# Substitution analysis of a minibinder against cysteine dioxygenase

The starting design is a 69-residue minibinder modelled against cysteine dioxygenase from Burkholderiales, which it meets mainly through its first two helices and its third strand. All structures and outcomes here are computed, not measured, and come from comparing predicted interfaces.

Target sequence: MLTSTLAPASQTGRSALGGLVAAIGRAIETAPPEQLPQAVCDALRDRLPAAGLLSAQQRQGHADRYTRHILYAHPQGLFTIVALVWRPGQITPIHGHYTWCSYFILEGDMQEEHFAWDPATRCATRRGIVHRPQGDAAASHAGMEEIHRLRNDGAGTAISIHVYGVDGPRVSTHVNRIAELAPA

Starting binder: MIKYTEKELKEFLKENYKEDPEIFKENWPILKKYHAKGLVKARYDEDGNTVLSLLEDGKVLKEFIFIKK

Predicted starting complex, target first:
Amino acid sequence: MLTSTLAPASQTGRSALGGLVAAIGRAIETAPPEQLPQAVCDALRDRLPAAGLLSAQQRQGHADRYTRHILYAHPQGLFTIVALVWRPGQITPIHGHYTWCSYFILEGDMQEEHFAWDPATRCATRRGIVHRPQGDAAASHAGMEEIHRLRNDGAGTAISIHVYGVDGPRVSTHVNRIAELAPA
Amino acid sequence: MIKYTEKELKEFLKENYKEDPEIFKENWPILKKYHAKGLVKARYDEDGNTVLSLLEDGKVLKEFIFIKK
């Protein structure tokens, strides 16, 4: 349990994050490893949206790329909860994952492109696109079998809540496995 | 702004992934390619962390933040 570093929020805001942390912790503790990403995804669906989850600062984006705000880092490094803020047109690289990941669309809409991975050429080919409206959630296992690219194609800011199976310091270095798009 | 030679960037990345050599092996070819094109920007942030940004089409494609030890 951790209450450090977050700016003071309303009583509802503190309760909202604490409740989410507890639900994710229970999911990780009880789910078999192969079901863990979906169990965390279900916990996100059960707890979100929650009034007061994010401070004003945690809703701020940047012009250059999508913005990460760490909401909670488990003291033993079991998981980290991150808010991602996406201004219009912001996009991830095409990537797989070094750890399990689960996410929930808190505000706005996102597009999730899916790709097939070719280990021989180490390239990705497009397979499809899924519209992720507000309230939708998804989970990914570690590996290259579920490679994707998230993007905000809308006219307004989108916010998604992500949970990664790493400690806080490793969120930007030990999650996304970059894949290159195959030549046209 | 930090100016890395290719060798210095490789050594930095290898050290920061020393506990995860498979991650180093996957990321180094990508960073090497972007570095050769002048598309890797390196800096220290306010907390002393090393931030590497890979640029594509004038935008930041990916940002690595290596926490100061």
């Amino acid at each position: 349990m951790l209450t450090s570093t977050l700016a003071p929020a309303s009583q509802t805001g503190r309760s909202a994050l604490g409740g989410l942390v507890a639900a994710i912790g229970r999911a990780i503790e009880t789910a078999p490893p192969e079901q863990l990403p979906q169990a965390v995804c279900d916990a996100l669906r059960d707890r979100l949206p929650a009034a007061g989850l994010l401070s004003a600062q945690q809703r701020q984006g940047h012009a250059d790329r999508y913005t990460r705000h760490i909401l909670y880092a488990h003291p033993q490094g079991l998981f980290t909860i991150v808010a991602l803020v996406w201004r219009p047109g912001q996009i991830t690289p095409i990537h797989g994952h070094y750890t399990w990941c689960s996410y929930f669309i808190l505000e706005g809409d996102m597009q999730e492109e899916h790709f097939a991975w070719d280990p021989a050429t180490r390239c990705a080919t497009r397979r499809g696109i899924v519209h992720r409206p507000q309230g939708d959630a998804a989970a990914s296992h570690a590996g290259m079998e579920e490679i994707h690219r998230l993007r905000n194609d809308g006219a307004g800011t989108a916010i998604s809540i992500h949970v990664y199976g790493v400690d806080g310091p490793r969120v930007s270095t030990h999650v996304n496995r970059i894949a290159e798009l195959a030549p046209a | 702004m930090i100016k890395y030679t290719e060798k210095e960037l490789k050594e930095f990345l290898k050290e920061n992934y020393k506990e995860d050599p498979e991650i180093f092996k996957e990321n180094w070819p990508i960073l090497k390619k972007y570095h050769a094109k002048g598309l890797v920007k390196a800096r220290y942030d306010e907390d002393g962390n090393t931030v590497l940004s890979l640029l594509e089409d004038g935008k930041v494609l990916k940002e690595f933040i290596f926490i100061k030890k």

Strand 3 of the binder lies along a target loop, with Ile65 making a backbone hydrogen bond to target Ser172 and with Phe64 and Phe66 resting against target Thr173. Binder Tyr17, Asp20 and Ile23 gather around target His174. Salt bridges join binder Glu19, Glu26 and Lys33 to target Arg170, Arg177 and Glu180, respectively. Each step modifies the baseline, meaning the best design so far, and is compared with it.

## 1. E26D+I67L

Binder Glu26, in helix 2, hydrogen-bonds to target Tyr98 and pairs with Arg177. Binder Ile67, just past strand 3, touches target Pro169. The variant is predicted to be strongly affinity-lowering, and the baseline stands. No reliable bound arrangement emerges, so the loss cannot be traced to a contact, and this step does not separate the two substitutions.

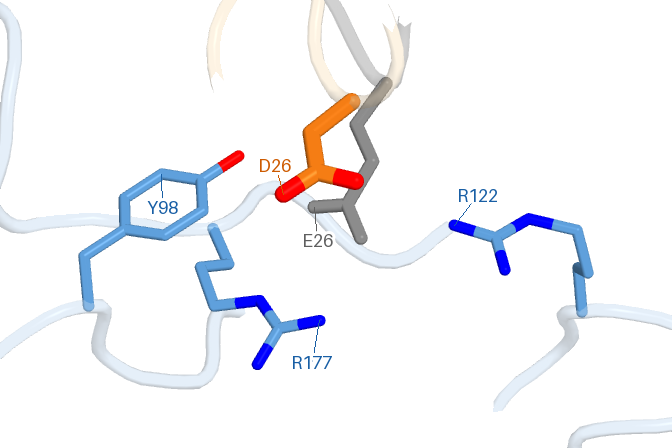
E26D overlaid on the baseline pose near target Tyr98, Arg122 and Arg177, with the old side chain gray, the new one orange and target residues blue. Only one of the repeated predictions is pictured each time, with dashes for its possible hydrogen bonds; a bond that most other predictions lack is treated as absent in the text.

## 2. I65T

Binder Ile65, in strand 3, bonds to target Ser172 through its backbone. With I65T, the design is predicted to rank alongside the baseline, and the substitution is not kept. Thr65 makes the same hydrogen bond, probably because a main-chain contact depends little on which β-branched side chain is present.

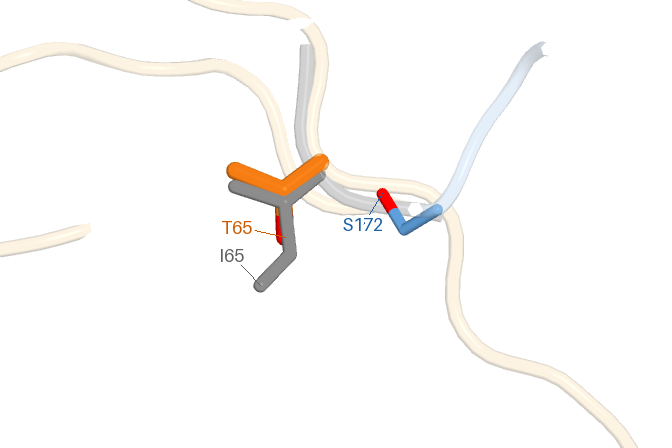
I65T beside target Ser172.

## 3. Y17L+I23M

Binder Tyr17, in helix 1, hydrogen-bonds to the backbone of target Thr173 and lies against Thr173 and His174. Binder Ile23, in helix 2, contacts target Tyr98 and His174. The variant is expected to leave the binder far less able to bind and is discarded. Its position on the target is uncertain. Leucine lacks tyrosine's ring and hydroxyl, which may matter, but the flexible methionine could also contribute.

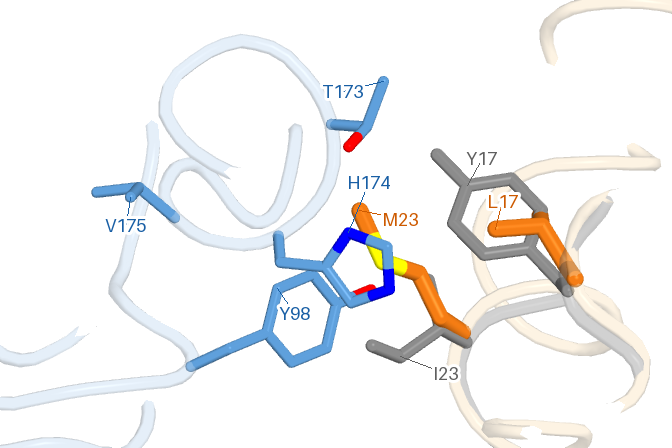
Y17L+I23M overlaid on the baseline pose near target Tyr98, Thr173 and His174.

## 4. E26D+I65T

Binder Glu26 engages target Tyr98 and Arg177, while binder Ile65 bonds to target Ser172. When E26D+I65T is modelled, the complex is stabilized, and both substitutions enter the baseline. Asp26 keeps the glutamate's interactions, fits against Tyr98 and Arg177, and adds a salt bridge to target Arg122. Thr65 preserves the backbone bond.

Because I65T alone is neutral, the gain probably comes from the shorter acid fitting this arginine-rich patch. That casts suspicion on I67L in step 1, although it is not tested alone.

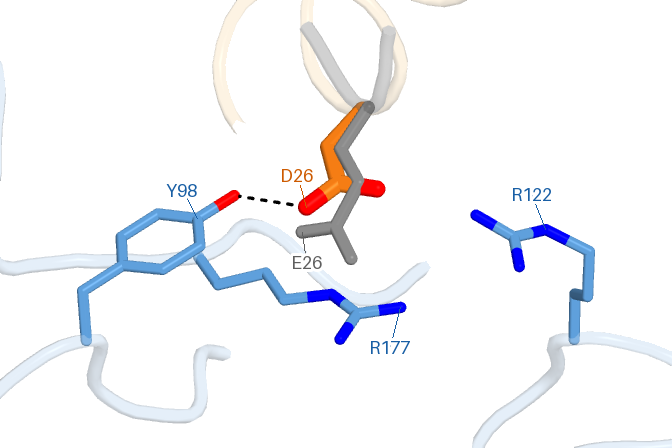
E26D with target Tyr98, Arg122 and Arg177.

## 5. L61A

Binder Leu61, in strand 3, rests on target Pro93. L61A is computed to be sharply affinity-lowering and is not retained. The variant has no dependable placement on the target. Trimming leucine to a methyl group plausibly removes nonpolar contact with the proline ring that helps seat the strand.

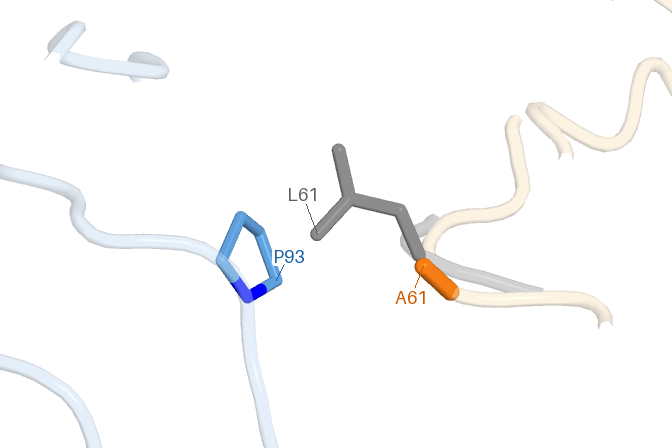
L61A overlaid on the baseline pose beside target Pro93.

## 6. D26I

Binder Asp26 hydrogen-bonds to target Tyr98 and pairs with Arg122 and Arg177. With D26I, the design is predicted to rank far below the baseline, so Asp26 stays. The prediction does not settle on a bound arrangement. An isoleucine side chain can form neither hydrogen bonds nor salt bridges, which likely leaves these polar target groups without a partner.

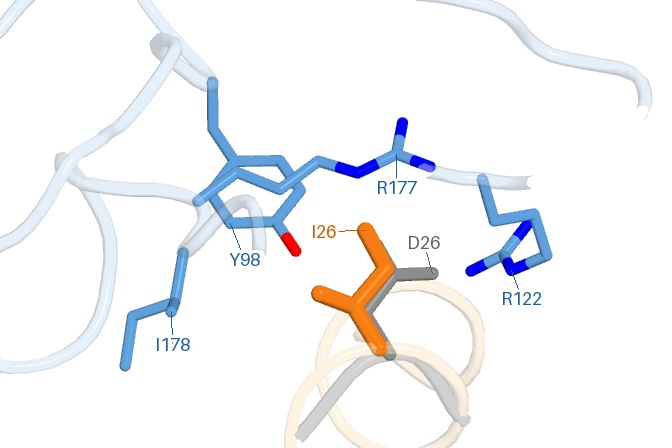
D26I overlaid on the baseline pose near target Tyr98, Arg122, Arg177 and Ile178.

## 7. K62N

Binder Lys62, in strand 3, touches target Pro93 and Ile178 and hydrogen-bonds to the Ser172 backbone, with its positive charge near target Arg68. K62N is expected to leave the binder better able to bind, and it joins the baseline. Asn62 still touches Pro93 and Ile178 but gives up the hydrogen bond, and binder Asp26 loses its close packing with target Arg177. Relief of repulsion from Arg68 probably outweighs these losses.

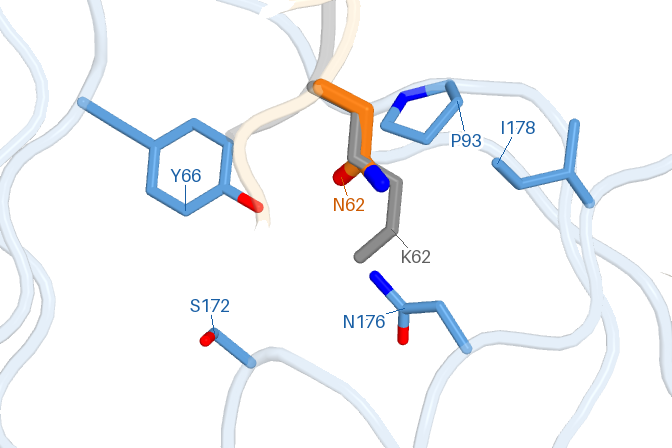
K62N among target Tyr66, Pro93, Ser172, Asn176 and Ile178.

## 8. L31F

Binder Leu31, in helix 2, has no consistent contact with the target. When L31F is modelled, the complex is essentially unaffected, and the baseline keeps leucine. Phe31 also stays out of the interface, which may explain the tolerance. Binder Phe64 gains contact with target Ile178 without evident benefit.

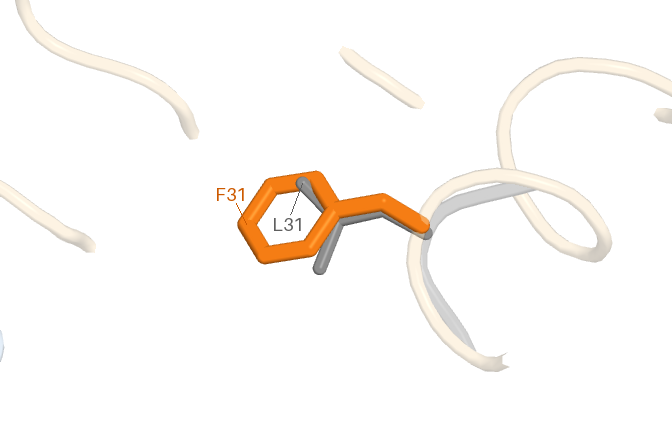
L31F, with no target residue close enough to draw.

## 9. D47K

Binder Asp47 lies in a loop with no lasting target contact. D47K is predicted to be affinity-preserving and is not carried forward. Lys47 finds no target partner either, so the charge at this position appears to matter little.

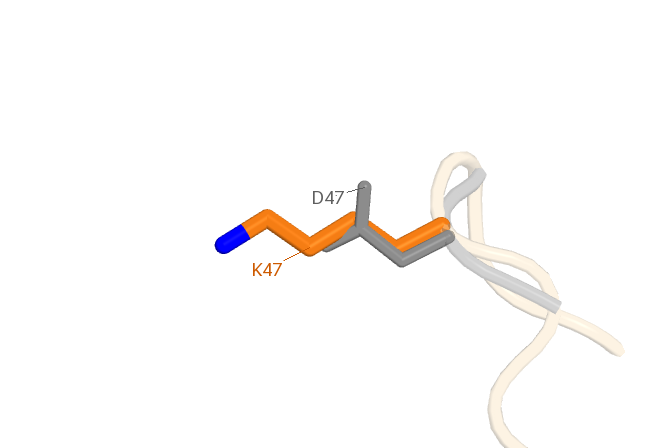
D47K, with no target residue within drawing range.

## 10. Y17R+F66D

Binder Tyr17 lies against target Thr173 and His174 and bonds to the Thr173 backbone. Binder Phe66 meets the same threonine from strand 3. With Y17R+F66D, predicted binding falls far below the baseline, which is unchanged. No trustworthy pose is obtained. Replacing both aromatic rings with charged groups probably disrupts the packing around Thr173, but the share of each substitution is unknown.

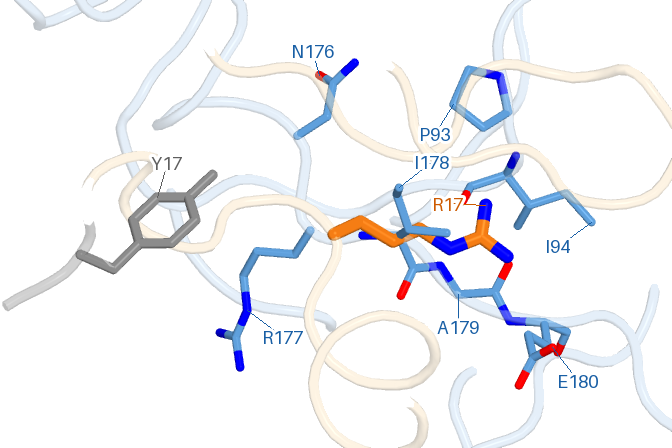
Y17R overlaid on the baseline pose, with target residues including Pro93, Asn176, Arg177 and Ile178.

## 11. D26Q

Binder Asp26 forms salt bridges with target Arg122 and Arg177 and a hydrogen bond with Tyr98. D26Q is predicted to leave the binder better able to bind and becomes part of the baseline. Gln26 hydrogen-bonds to both arginines and lies against Tyr98 and Arg177. Nearby, binder Asn27 now touches and hydrogen-bonds to target Tyr98, and binder Ile30 reaches target Glu180. Taken with the isoleucine result, this suggests that well-placed hydrogen bonds matter more here than negative charge.

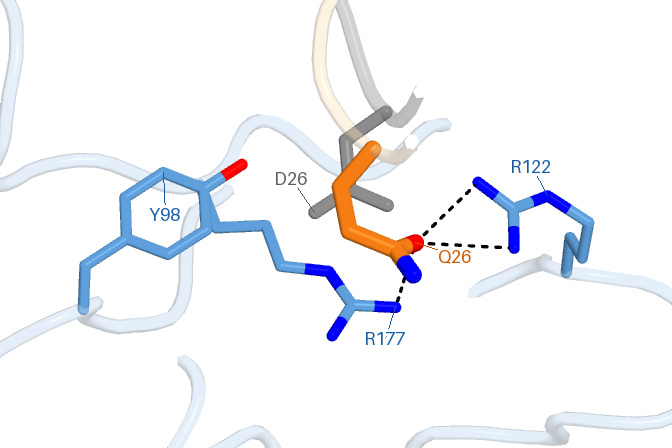
D26Q with target Tyr98, Arg122 and Arg177.

## 12. D20E

Binder Asp20, in the loop between helices 1 and 2, touches and hydrogen-bonds to target His174. When D20E is modelled, the complex is about as stable as before, and Asp20 remains. Glu20 keeps these contacts and adds a salt bridge to target Arg170. The addition may count for little because binder Glu19 already pairs with that arginine.

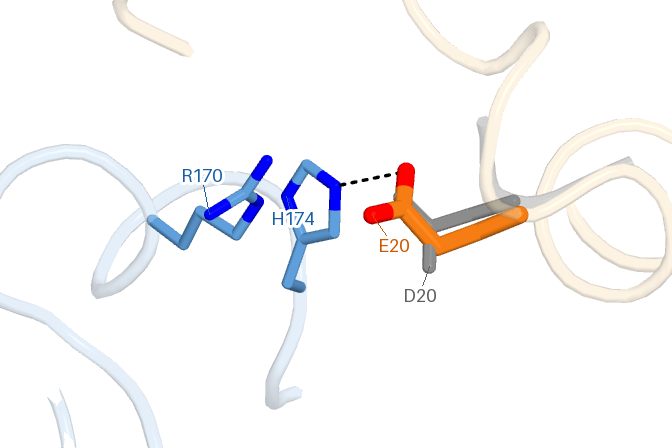
D20E with target Arg170 and His174.

## 13. K10E

Binder Lys10, in helix 1, makes no persistent target contact. K10E is predicted to be strongly affinity-lowering and is dropped. Glu10 does not engage the target either, but binder Gln26 loses its hydrogen bonds to target Arg122 and Arg177. Binder Arg43 approaches the like-charged target Arg65, while binder Glu63 gains a salt bridge to Arg65 and a backbone hydrogen bond to target Arg68. These changes suggest a shift in how the binder sits, though local contacts do not explain why.

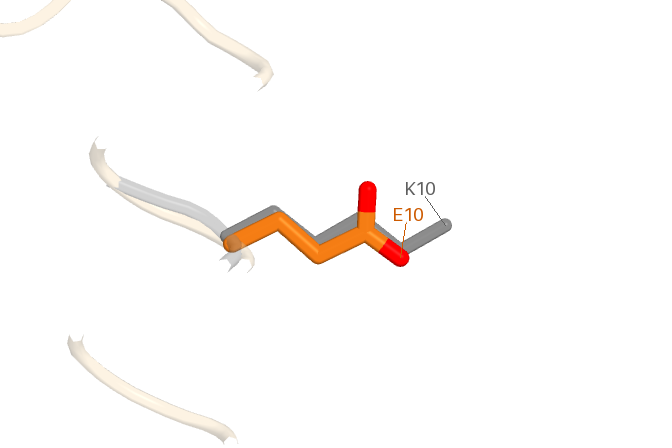
K10E, with no target residue near enough to show.

## 14. I23Y

Binder Ile23 sits against target Tyr98 and His174. With I23Y, the design is predicted to rank far below the baseline, and isoleucine stays. Tyr23 keeps those contacts, extends to target Thr173, Asn176 and Arg177, and hydrogen-bonds to the backbones of Thr173 and Asn176. Binder Asp20 also picks up target Tyr98.

However, binder Gln26 loses its packing with Tyr98 and its earlier hydrogen bonds to target Arg122 and Arg177, gaining only a backbone bond to Arg122. The bulky ring probably makes its contacts at the expense of more valuable ones.

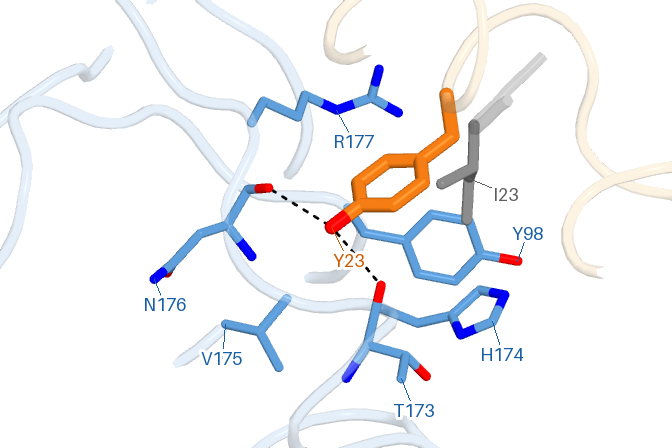
I23Y among target Tyr98, Thr173, His174, Asn176 and Arg177.

## 15. N62Q+T65I

Binder Asn62 touches target Pro93 and Ile178, and binder Thr65 bonds through its backbone to target Ser172. The variant is expected to leave the binder about as able to bind, and neither substitution is adopted. Gln62 retains the packing and adds hydrogen bonds to target Asn176 and the Ser172 backbone, while Ile65 keeps the main-chain bond. Either neutral amide seems adequate at position 62, perhaps because both avoid repelling target Arg68.

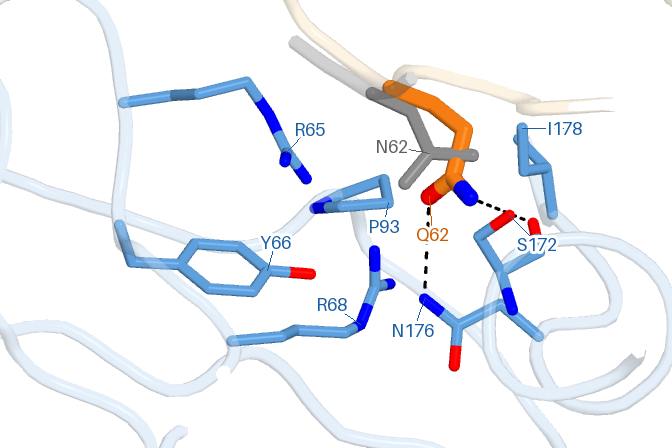
N62Q+T65I with target residues including Arg68, Pro93, Ser172, Asn176 and Ile178.

## Final design and target preferences

The best design is the baseline from step 11. It differs from the start by E26Q+K62N+I65T and ranks far above it, with a confidently predicted interface.

Final binder: MIKYTEKELKEFLKENYKEDPEIFKQNWPILKKYHAKGLVKARYDEDGNTVLSLLEDGKVLNEFTFIKK

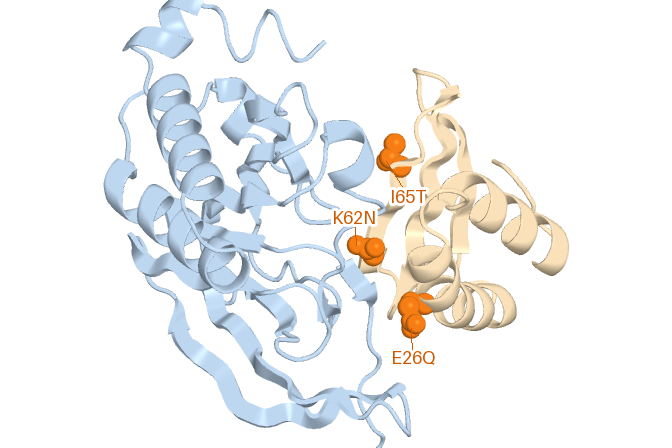
The final complex, with the target pale blue, the binder pale orange and the side chains changed by E26Q+K62N+I65T as orange spheres.

The predictions favor a polar hydrogen-bonding residue at binder position 26, facing target Tyr98, Arg122 and Arg177. Glutamine fares best, aspartate next, and isoleucine poorly. At binder position 62, near target Arg68, they favor a neutral amide over lysine. They also favor keeping binder Leu61 against target Pro93 and the compact Ile23 against target Tyr98 and His174.

Binder Tyr17 and Phe66 around target Thr173, and binder Ile67 on target Pro169, appear worth preserving, although that evidence comes only from paired substitutions. Binder position 65 acts through its backbone and accepts isoleucine or threonine, and positions 20, 31 and 47 tolerate the changes tried.

The predictions disfavor tyrosine at binder position 23 and charge reversal at position 10, even though the latter lies outside the interface. Both add contacts while disturbing those of Gln26, so preserving that polar network appears more useful than simply enlarging the interface.